Substitutions in a minibinder against a NifU N-terminal domain protein

A tyrosine on a loop, with a lysine, an asparagine and an arginine close by in sequence, marks one part of the binding site on the NIF system FeS cluster assembly NifU N-terminal domain-containing protein. Cysteine-bearing loops and acidic strands supply much of the rest.

Target sequence: MNDLDQLYQQVILDHSRERHGSGALEAPDSTSHQVNPTCGDEVTLGVRVRDGRIEAVGWEGDGCSISQASISIMHDLVDGADLTTVARLEGDFDALMHSRGRGVDDSVLDELEDAAAFEGVSKYPNRIKCALLGWIALKDALLKAGVPLDAAKAD

The starting minibinder has 93 residues and meets the target mainly through its strands: EERKERYLIVEVRPVGEDEYDIGYDNSDGILMIFNNLSKKEKEKLLKKLKKKVEETKKEMEKEAKEKGWEFSLYEEEDDYGYLFIVLILREKR

Co-folded model of the target and the binder:
Amino acid sequence: MNDLDQLYQQVILDHSRERHGSGALEAPDSTSHQVNPTCGDEVTLGVRVRDGRIEAVGWEGDGCSISQASISIMHDLVDGADLTTVARLEGDFDALMHSRGRGVDDSVLDELEDAAAFEGVSKYPNRIKCALLGWIALKDALLKAGVPLDAAKAD
Amino acid sequence: EERKERYLIVEVRPVGEDEYDIGYDNSDGILMIFNNLSKKEKEKLLKKLKKKVEETKKEMEKEAKEKGWEFSLYEEEDDYGYLFIVLILREKR
Repeated sequence: MNDLDQLYQQVILDHSRERHGSGALEAPDSTSHQVNPTCGDEVTLGVRVRDGRIEAVGWEGDGCSISQASISIMHDLVDGADLTTVARLEGDFDALMHSRGRGVDDSVLDELEDAAAFEGVSKYPNRIKCALLGWIALKDALLKAGVPLDAAKAD
Repeated sequence: EERKERYLIVEVRPVGEDEYDIGYDNSDGILMIFNNLSKKEKEKLLKKLKKKVEETKKEMEKEAKEKGWEFSLYEEEDDYGYLFIVLILREKR
């Protein structure tokens, strides 16, 4: 196991414990409840949108280290971010998780920050669902708040 | 915040001739991803992991009975060397 692989595993473990953004969000614009029963993953995520930015994200749930770490990392990536950036990050992470371990361009990995640690996870079909759960919840919550991310990407 | 779930997950993937990947993840804070294992390396590691799976299964079954929690086991295996095992112990809702 090389040093990069060990670093990535530690990033995932740290985030699965730290759970950034966990906690029910006060006065959310919308919420989403999503489950991945295969790994016992569940999330309820709330979002507030103001002036074309994600003002706040809060979430509650439980699950495997992959899902919990991914949600924690997602929070850090999107908290305070403009919606065009959120749409790009969602697309980039989706591309990473469907790369089957082959990765994506370095510039995309740089934008993904800690989420780049999930490159190795993309080799495991049953764990891709774990990694995407939080992003599916965010996308659904934003849609319910009148902010379809697919439209933001097309802008 | 106190988690309401324990889990153990093992996944074995054949990825080429004499080449295997193994992923192992549990609620005790262990995450291990092993890439490019030979068949011999895979068999040695999997034997150790299967022993841990059996030990954890017994622990979870006992804990489920003591706490009134729900225990589930899911296992998927194919003829090509794929294996996926999930143990979940969860508070009833």

Structures and effects on binding alike are computed, with each verdict drawn from a model's assessment of the interface and none from measurement. Each design alters the template, the best sequence so far, which stays in place unless the design improves on it.

1. The predicted effect of E1D is that binding gets weaker. In the template, the binder's terminal E1 forms a salt bridge with target R19 and a hydrogen bond with target S22. Aspartate keeps the charge on a shorter side chain and may not reach them, but the variant cannot be placed reliably, so its contacts are unknown.

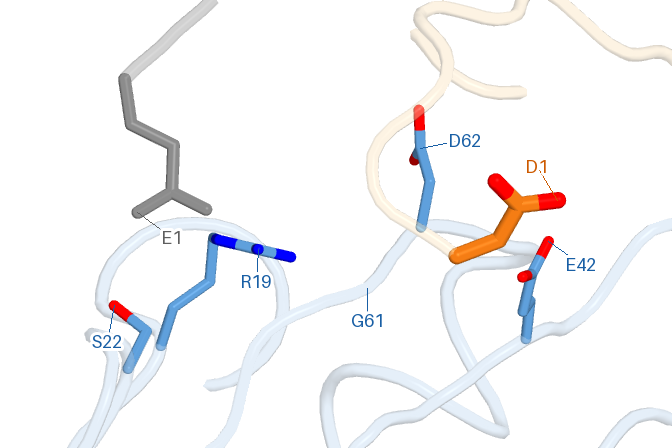
E1D laid onto the template's pose near target R19, S22 and D62, with the old side chain gray, the new one orange and target residues blue. Throughout, dashed lines are the polar contacts of just the one model drawn; the text counts only contacts that most of the models share.

2. All told, the R13K design is predicted to bind more weakly. R13, on the binder's first strand, lies against target K123 and Y124 and hydrogen-bonds to the K123 backbone. The lysine version has no dependable docking arrangement. Positive charge alone apparently does not reproduce what arginine does here.

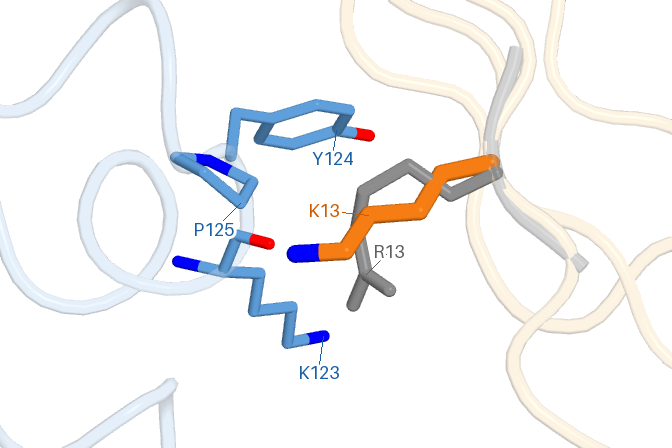
R13K overlaid on the template's pose, beside target K123, Y124 and P125.

3. If I88V is introduced, binding is expected to weaken. I88, on the binder's fifth strand, only grazes the target stretch from P37 to G40. Valine is just one carbon smaller, yet the modelled complex becomes uncertain. Such light contacts do not readily explain the loss.

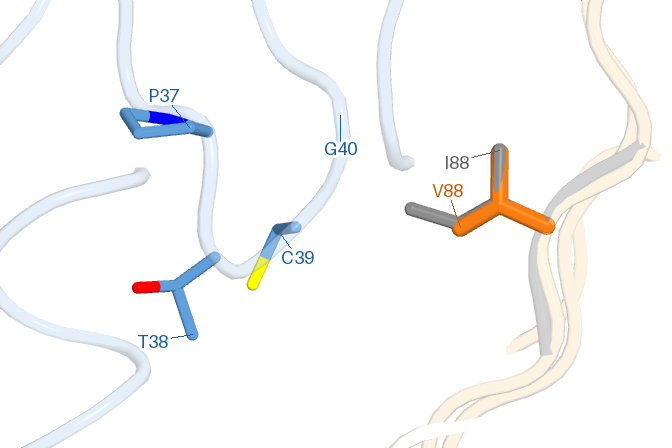
I88V superimposed on the template's pose, with target P37, T38, C39 and G40.

4. In the modelled complex, D25Y is an affinity-reducing substitution. D25, on the binder's second strand, hydrogen-bonds to target S65 and forms a salt bridge with target R127. Tyrosine removes the charge and adds a bulky ring. Either could be responsible, since the variant's placement is too doubtful to interpret.

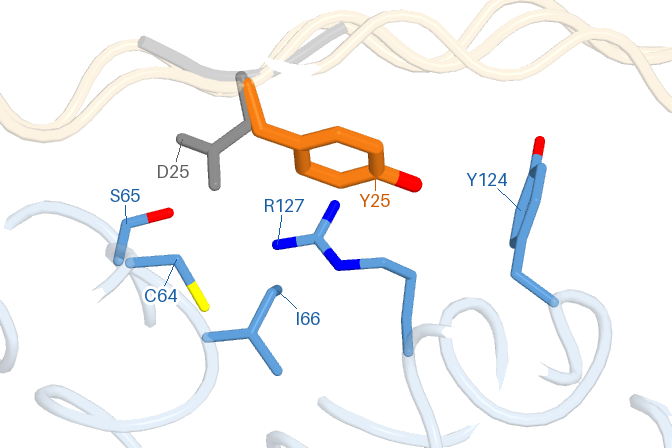
D25Y laid onto the template's pose, among target S65, Y124 and R127.

5. The D25I design's predicted affinity is lower than the template's. Isoleucine is smaller than tyrosine, but again no trustworthy arrangement emerges. Neither replacement can form a salt bridge with target R127, which suggests that the missing carboxylate matters beyond any question of size.

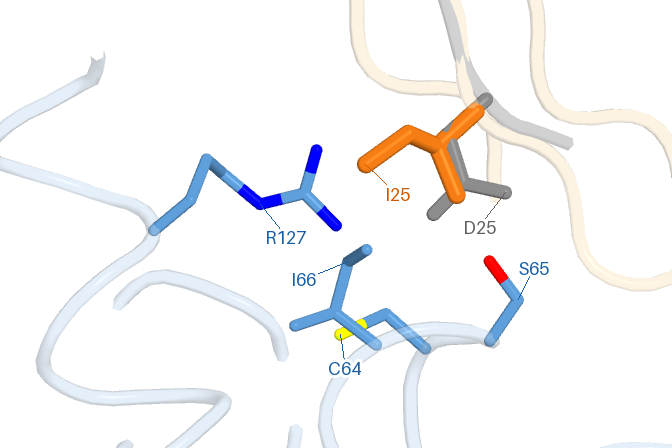
D25I overlaid on the template's pose, with target C64, S65, I66 and R127.

6. The expected effect of I88S is that binding gets weaker. A small polar group replaces the side chain that brushes target P37 to G40, and the binder's position is left unresolved. Taken with I88V, this hints that nonpolar bulk helps here, perhaps by supporting the binder's own sheet.

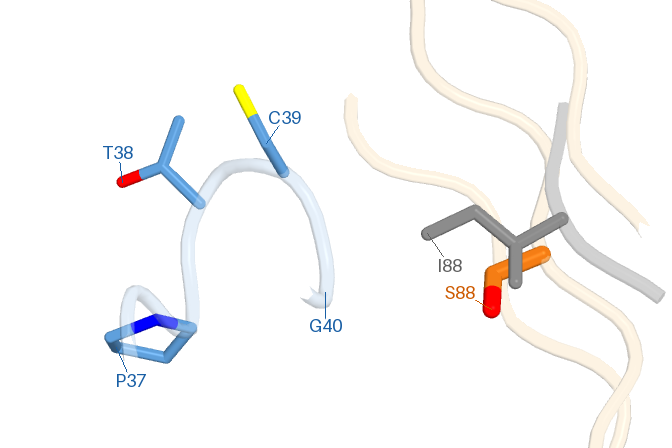
I88S beside target P37, T38, C39 and G40.

7. All told, the R13V design is predicted to bind far more strongly. Valine gives up arginine's contacts with target K123 but still rests against target Y124. Elsewhere, binder D21 gains a salt bridge with K123, while binder E11 and E76 gain hydrogen bonds to target N126, the former to its backbone. A short, neutral residue suited to strands plausibly frees K123 to pair with D21, whereas arginine or lysine would keep a positive charge beside it. This design becomes the template.

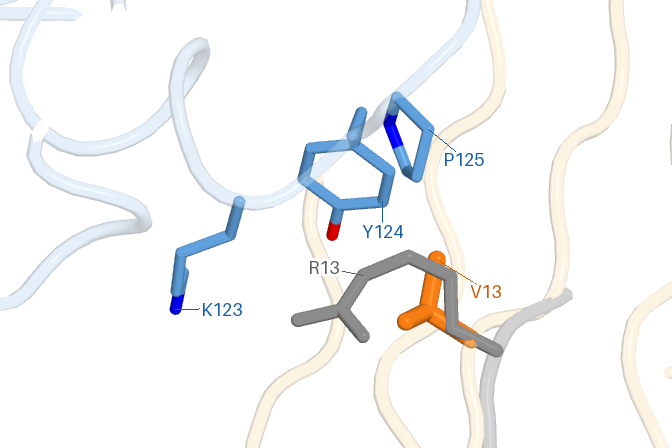
R13V with target K123, Y124 and P125.

8. If E11S is introduced, binding is expected to weaken greatly. E11, on the binder's first strand, leans on target Y124 and hydrogen-bonds to the backbone of target N126. Serine makes a hydrogen bond to N126 but loses the tyrosine, and the binder docks differently. Glutamate's length may be what lets it engage both.

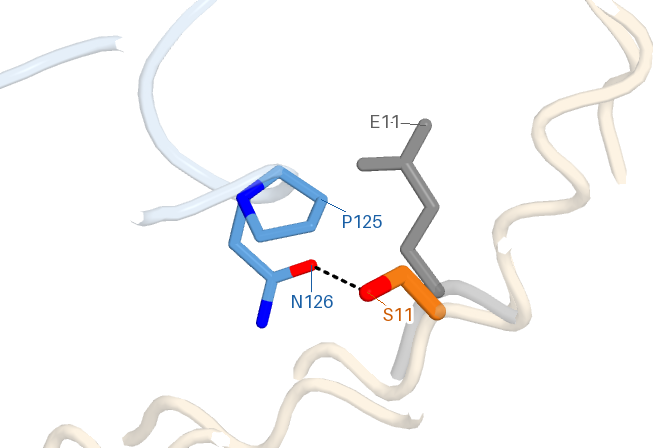
E11S near target P125 and N126, with the old binder laid onto the new pose.

9. For the modelled complex, E76D is an affinity-reducing change. From the binder's fourth strand, E76 hydrogen-bonds to target N126, which aspartate scarcely reaches. Because the charge is unchanged, the shorter side chain is the probable cause.

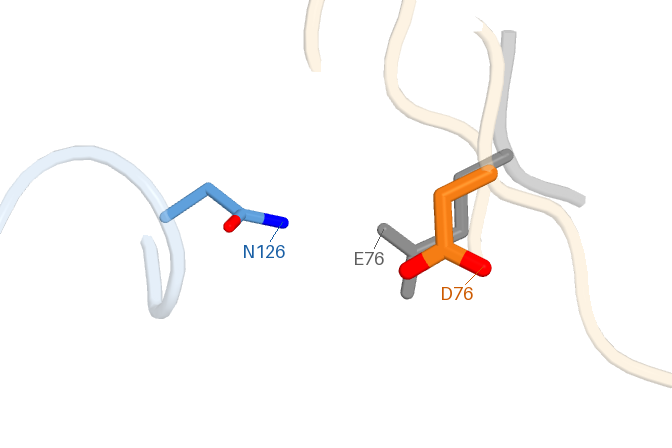
E76D and target N126.

10. The computed affinity of the E5M design is higher than the template's. E5, on the binder's first strand, sits against target G40 and D62, bringing two negative charges together. Methionine keeps both contacts, adds one with target G63, and hydrogen-bonds through its backbone to D62. Binder F84 also gains contact with target R127, while binder I33 loses contact with target Q9. Relief of repulsion and fuller packing probably account for the gain. The template now carries E5M/R13V.

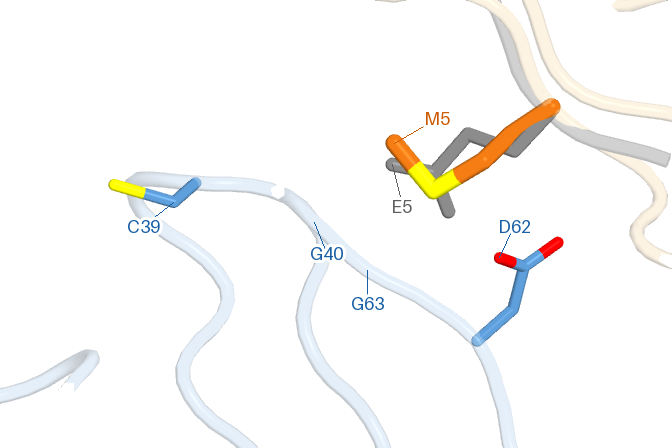
E5M among target C39, G40, D62 and G63.

11. The predicted effect of V86Q is a weaker hold on the target. V86, on the binder's fifth strand, only skims target T38. Glutamine hydrogen-bonds to the T38 backbone and touches target C39, but binder I9 loses its own contact with C39. Binder M5 also loses its packing against target G40 and its backbone bond to target D62. The longer side chain seems to gain contacts at its neighbours' expense.

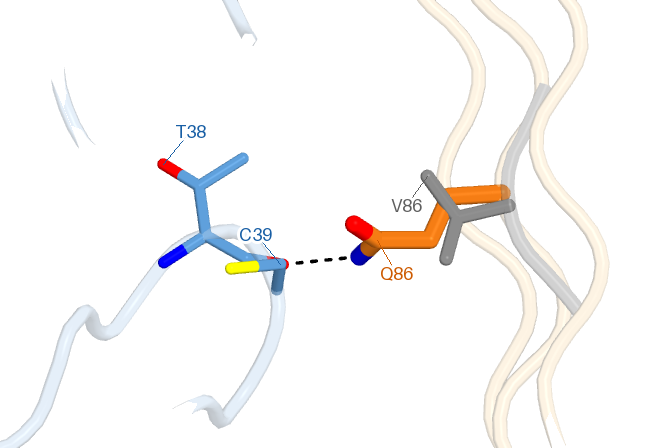
V86Q beside target T38 and C39.

12. Overall, the F84D design is predicted to bind more weakly. The ring of F84, on the binder's fifth strand, lies against target T38, N126 and R127, whereas aspartate offers only a hydrogen bond to N126. Binder E11 gains a salt bridge with R127 but loses its bond to the N126 backbone. Hydrogen bonds from binder M5 to target D62 and binder Y7 to the target S65 side chain also go. The new polar contacts apparently cannot replace broad aromatic packing.

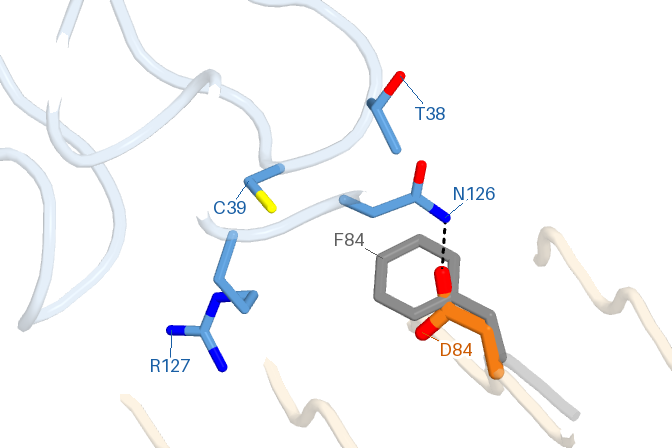
F84D with target T38, C39, N126 and R127.

13. With D25S in the binder, binding is expected to weaken. Serine hydrogen-bonds to target R127, but the salt bridge and the bond to target S65 are gone, and binder F84 no longer rests on R127. With large, branched and small neutral replacements all faring worse, the position appears to need its negative charge.

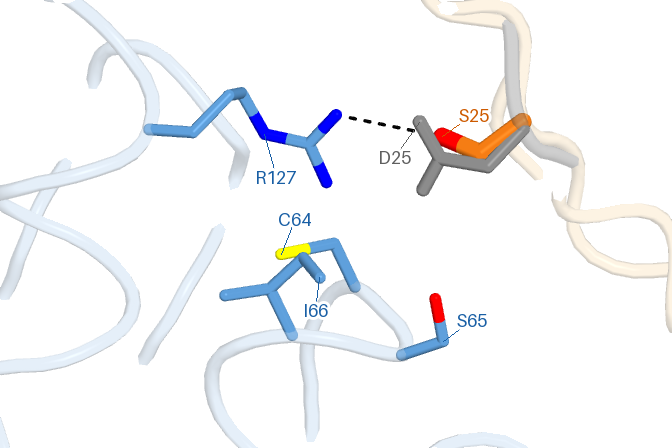
D25S near target C64, S65, I66 and R127.

14. In the computed complex, E76Y is an affinity-reducing substitution. The glutamate's hydrogen bond to target N126 disappears, and tyrosine finds no lasting partner on the target. Binder F84 also loses contact with target R127. The rigid ring presumably cannot put its hydroxyl where the flexible glutamate puts its carboxylate.

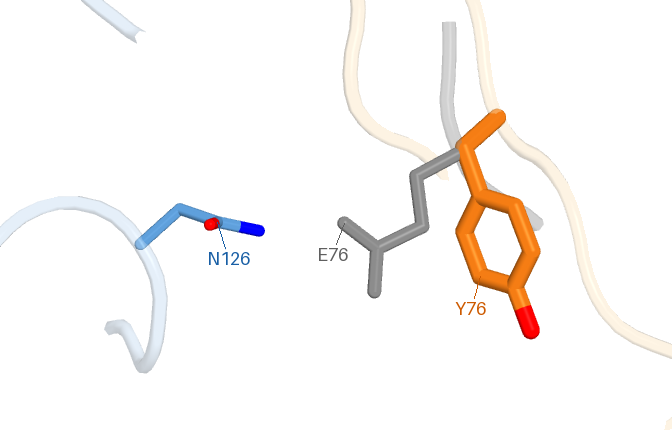
E76Y and target N126.

15. The E11W design's predicted affinity is far lower than the template's. Tryptophan lies against target P125 and N126 but forfeits the contact with target Y124 and the hydrogen bond to the N126 backbone. Binder R3 also loses its salt bridge with target D62 and its bond to the backbone of target G63. The large ring may shift the binder as a whole, and like serine it fails to link Y124 with N126.

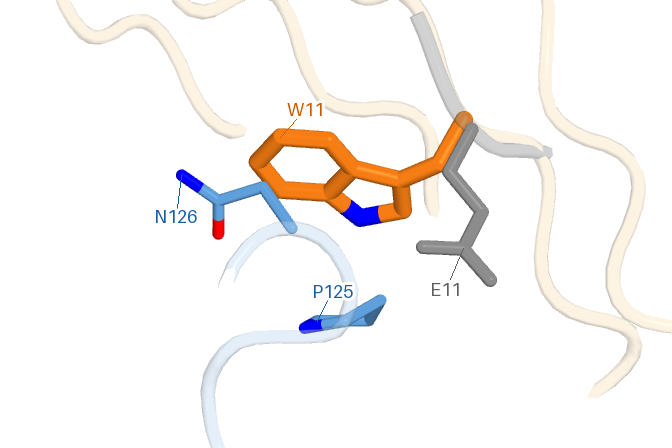
E11W near target P125 and N126, with the old binder superimposed on the new pose.

16. The expected effect of E76G is that binding gets weaker. Glycine has no side chain with which to reach target N126. Binder E11 gains a salt bridge with target R127 and binder I88 meets target G40, but hydrogen bonds from binder M5 to target D62 and binder Y7 to the target S65 side chain are lost. Every replacement of E76 breaks its bond to N126, making that the likeliest common cause.

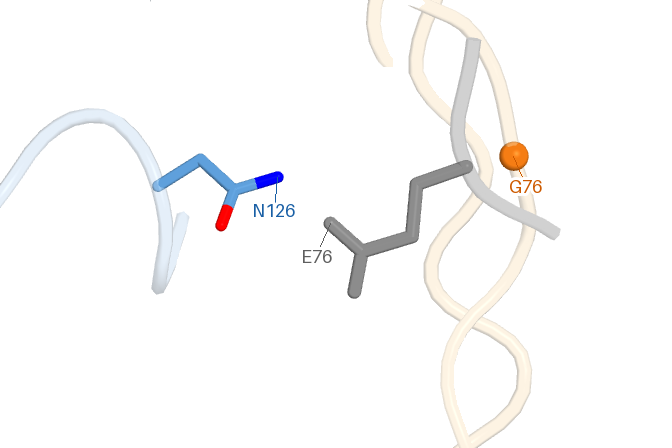
E76G and target N126.

The best design overall is E5M/R13V, predicted to bind far more strongly than the starting sequence, with a confidently modelled interface.

Final sequence: EERKMRYLIVEVVPVGEDEYDIGYDNSDGILMIFNNLSKKEKEKLLKKLKKKVEETKKEMEKEAKEKGWEFSLYEEEDDYGYLFIVLILREKR

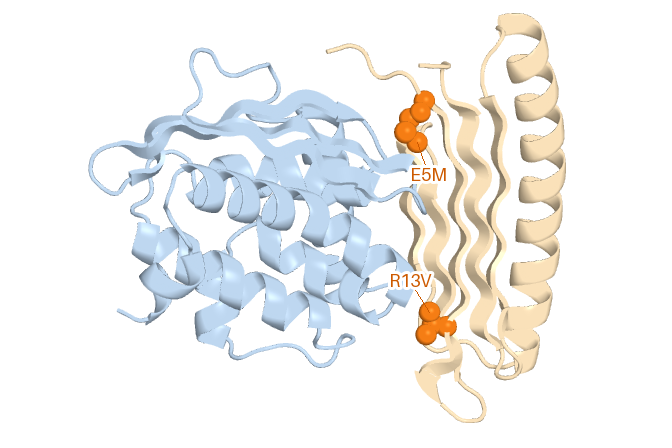
The whole final complex, with the target pale blue, the binder pale orange and the E5M/R13V side chains as orange spheres.

Against this target, the predictions favor nonpolar side chains where the binder would otherwise set like charges together: V13 against target Y124, next to K123, and M5 against target G40, D62 and G63. They favor acidic residues of particular lengths at three binder positions, with E11 spanning target Y124 and N126, E76 reaching N126, and D25 joining target S65 and R127. On the binder's fifth strand they prefer aromatic F84, compact V86 and bulky, nonpolar I88 along the target loop bearing T38 and C39.

The substitutions to avoid most are serine and tryptophan at binder position 11. The predictions also disfavor a positive charge at 13, a negative charge at 5 or 84, a neutral residue at 25, glutamine at 86, tyrosine at 76, and shorter side chains at 1, 76 or 88.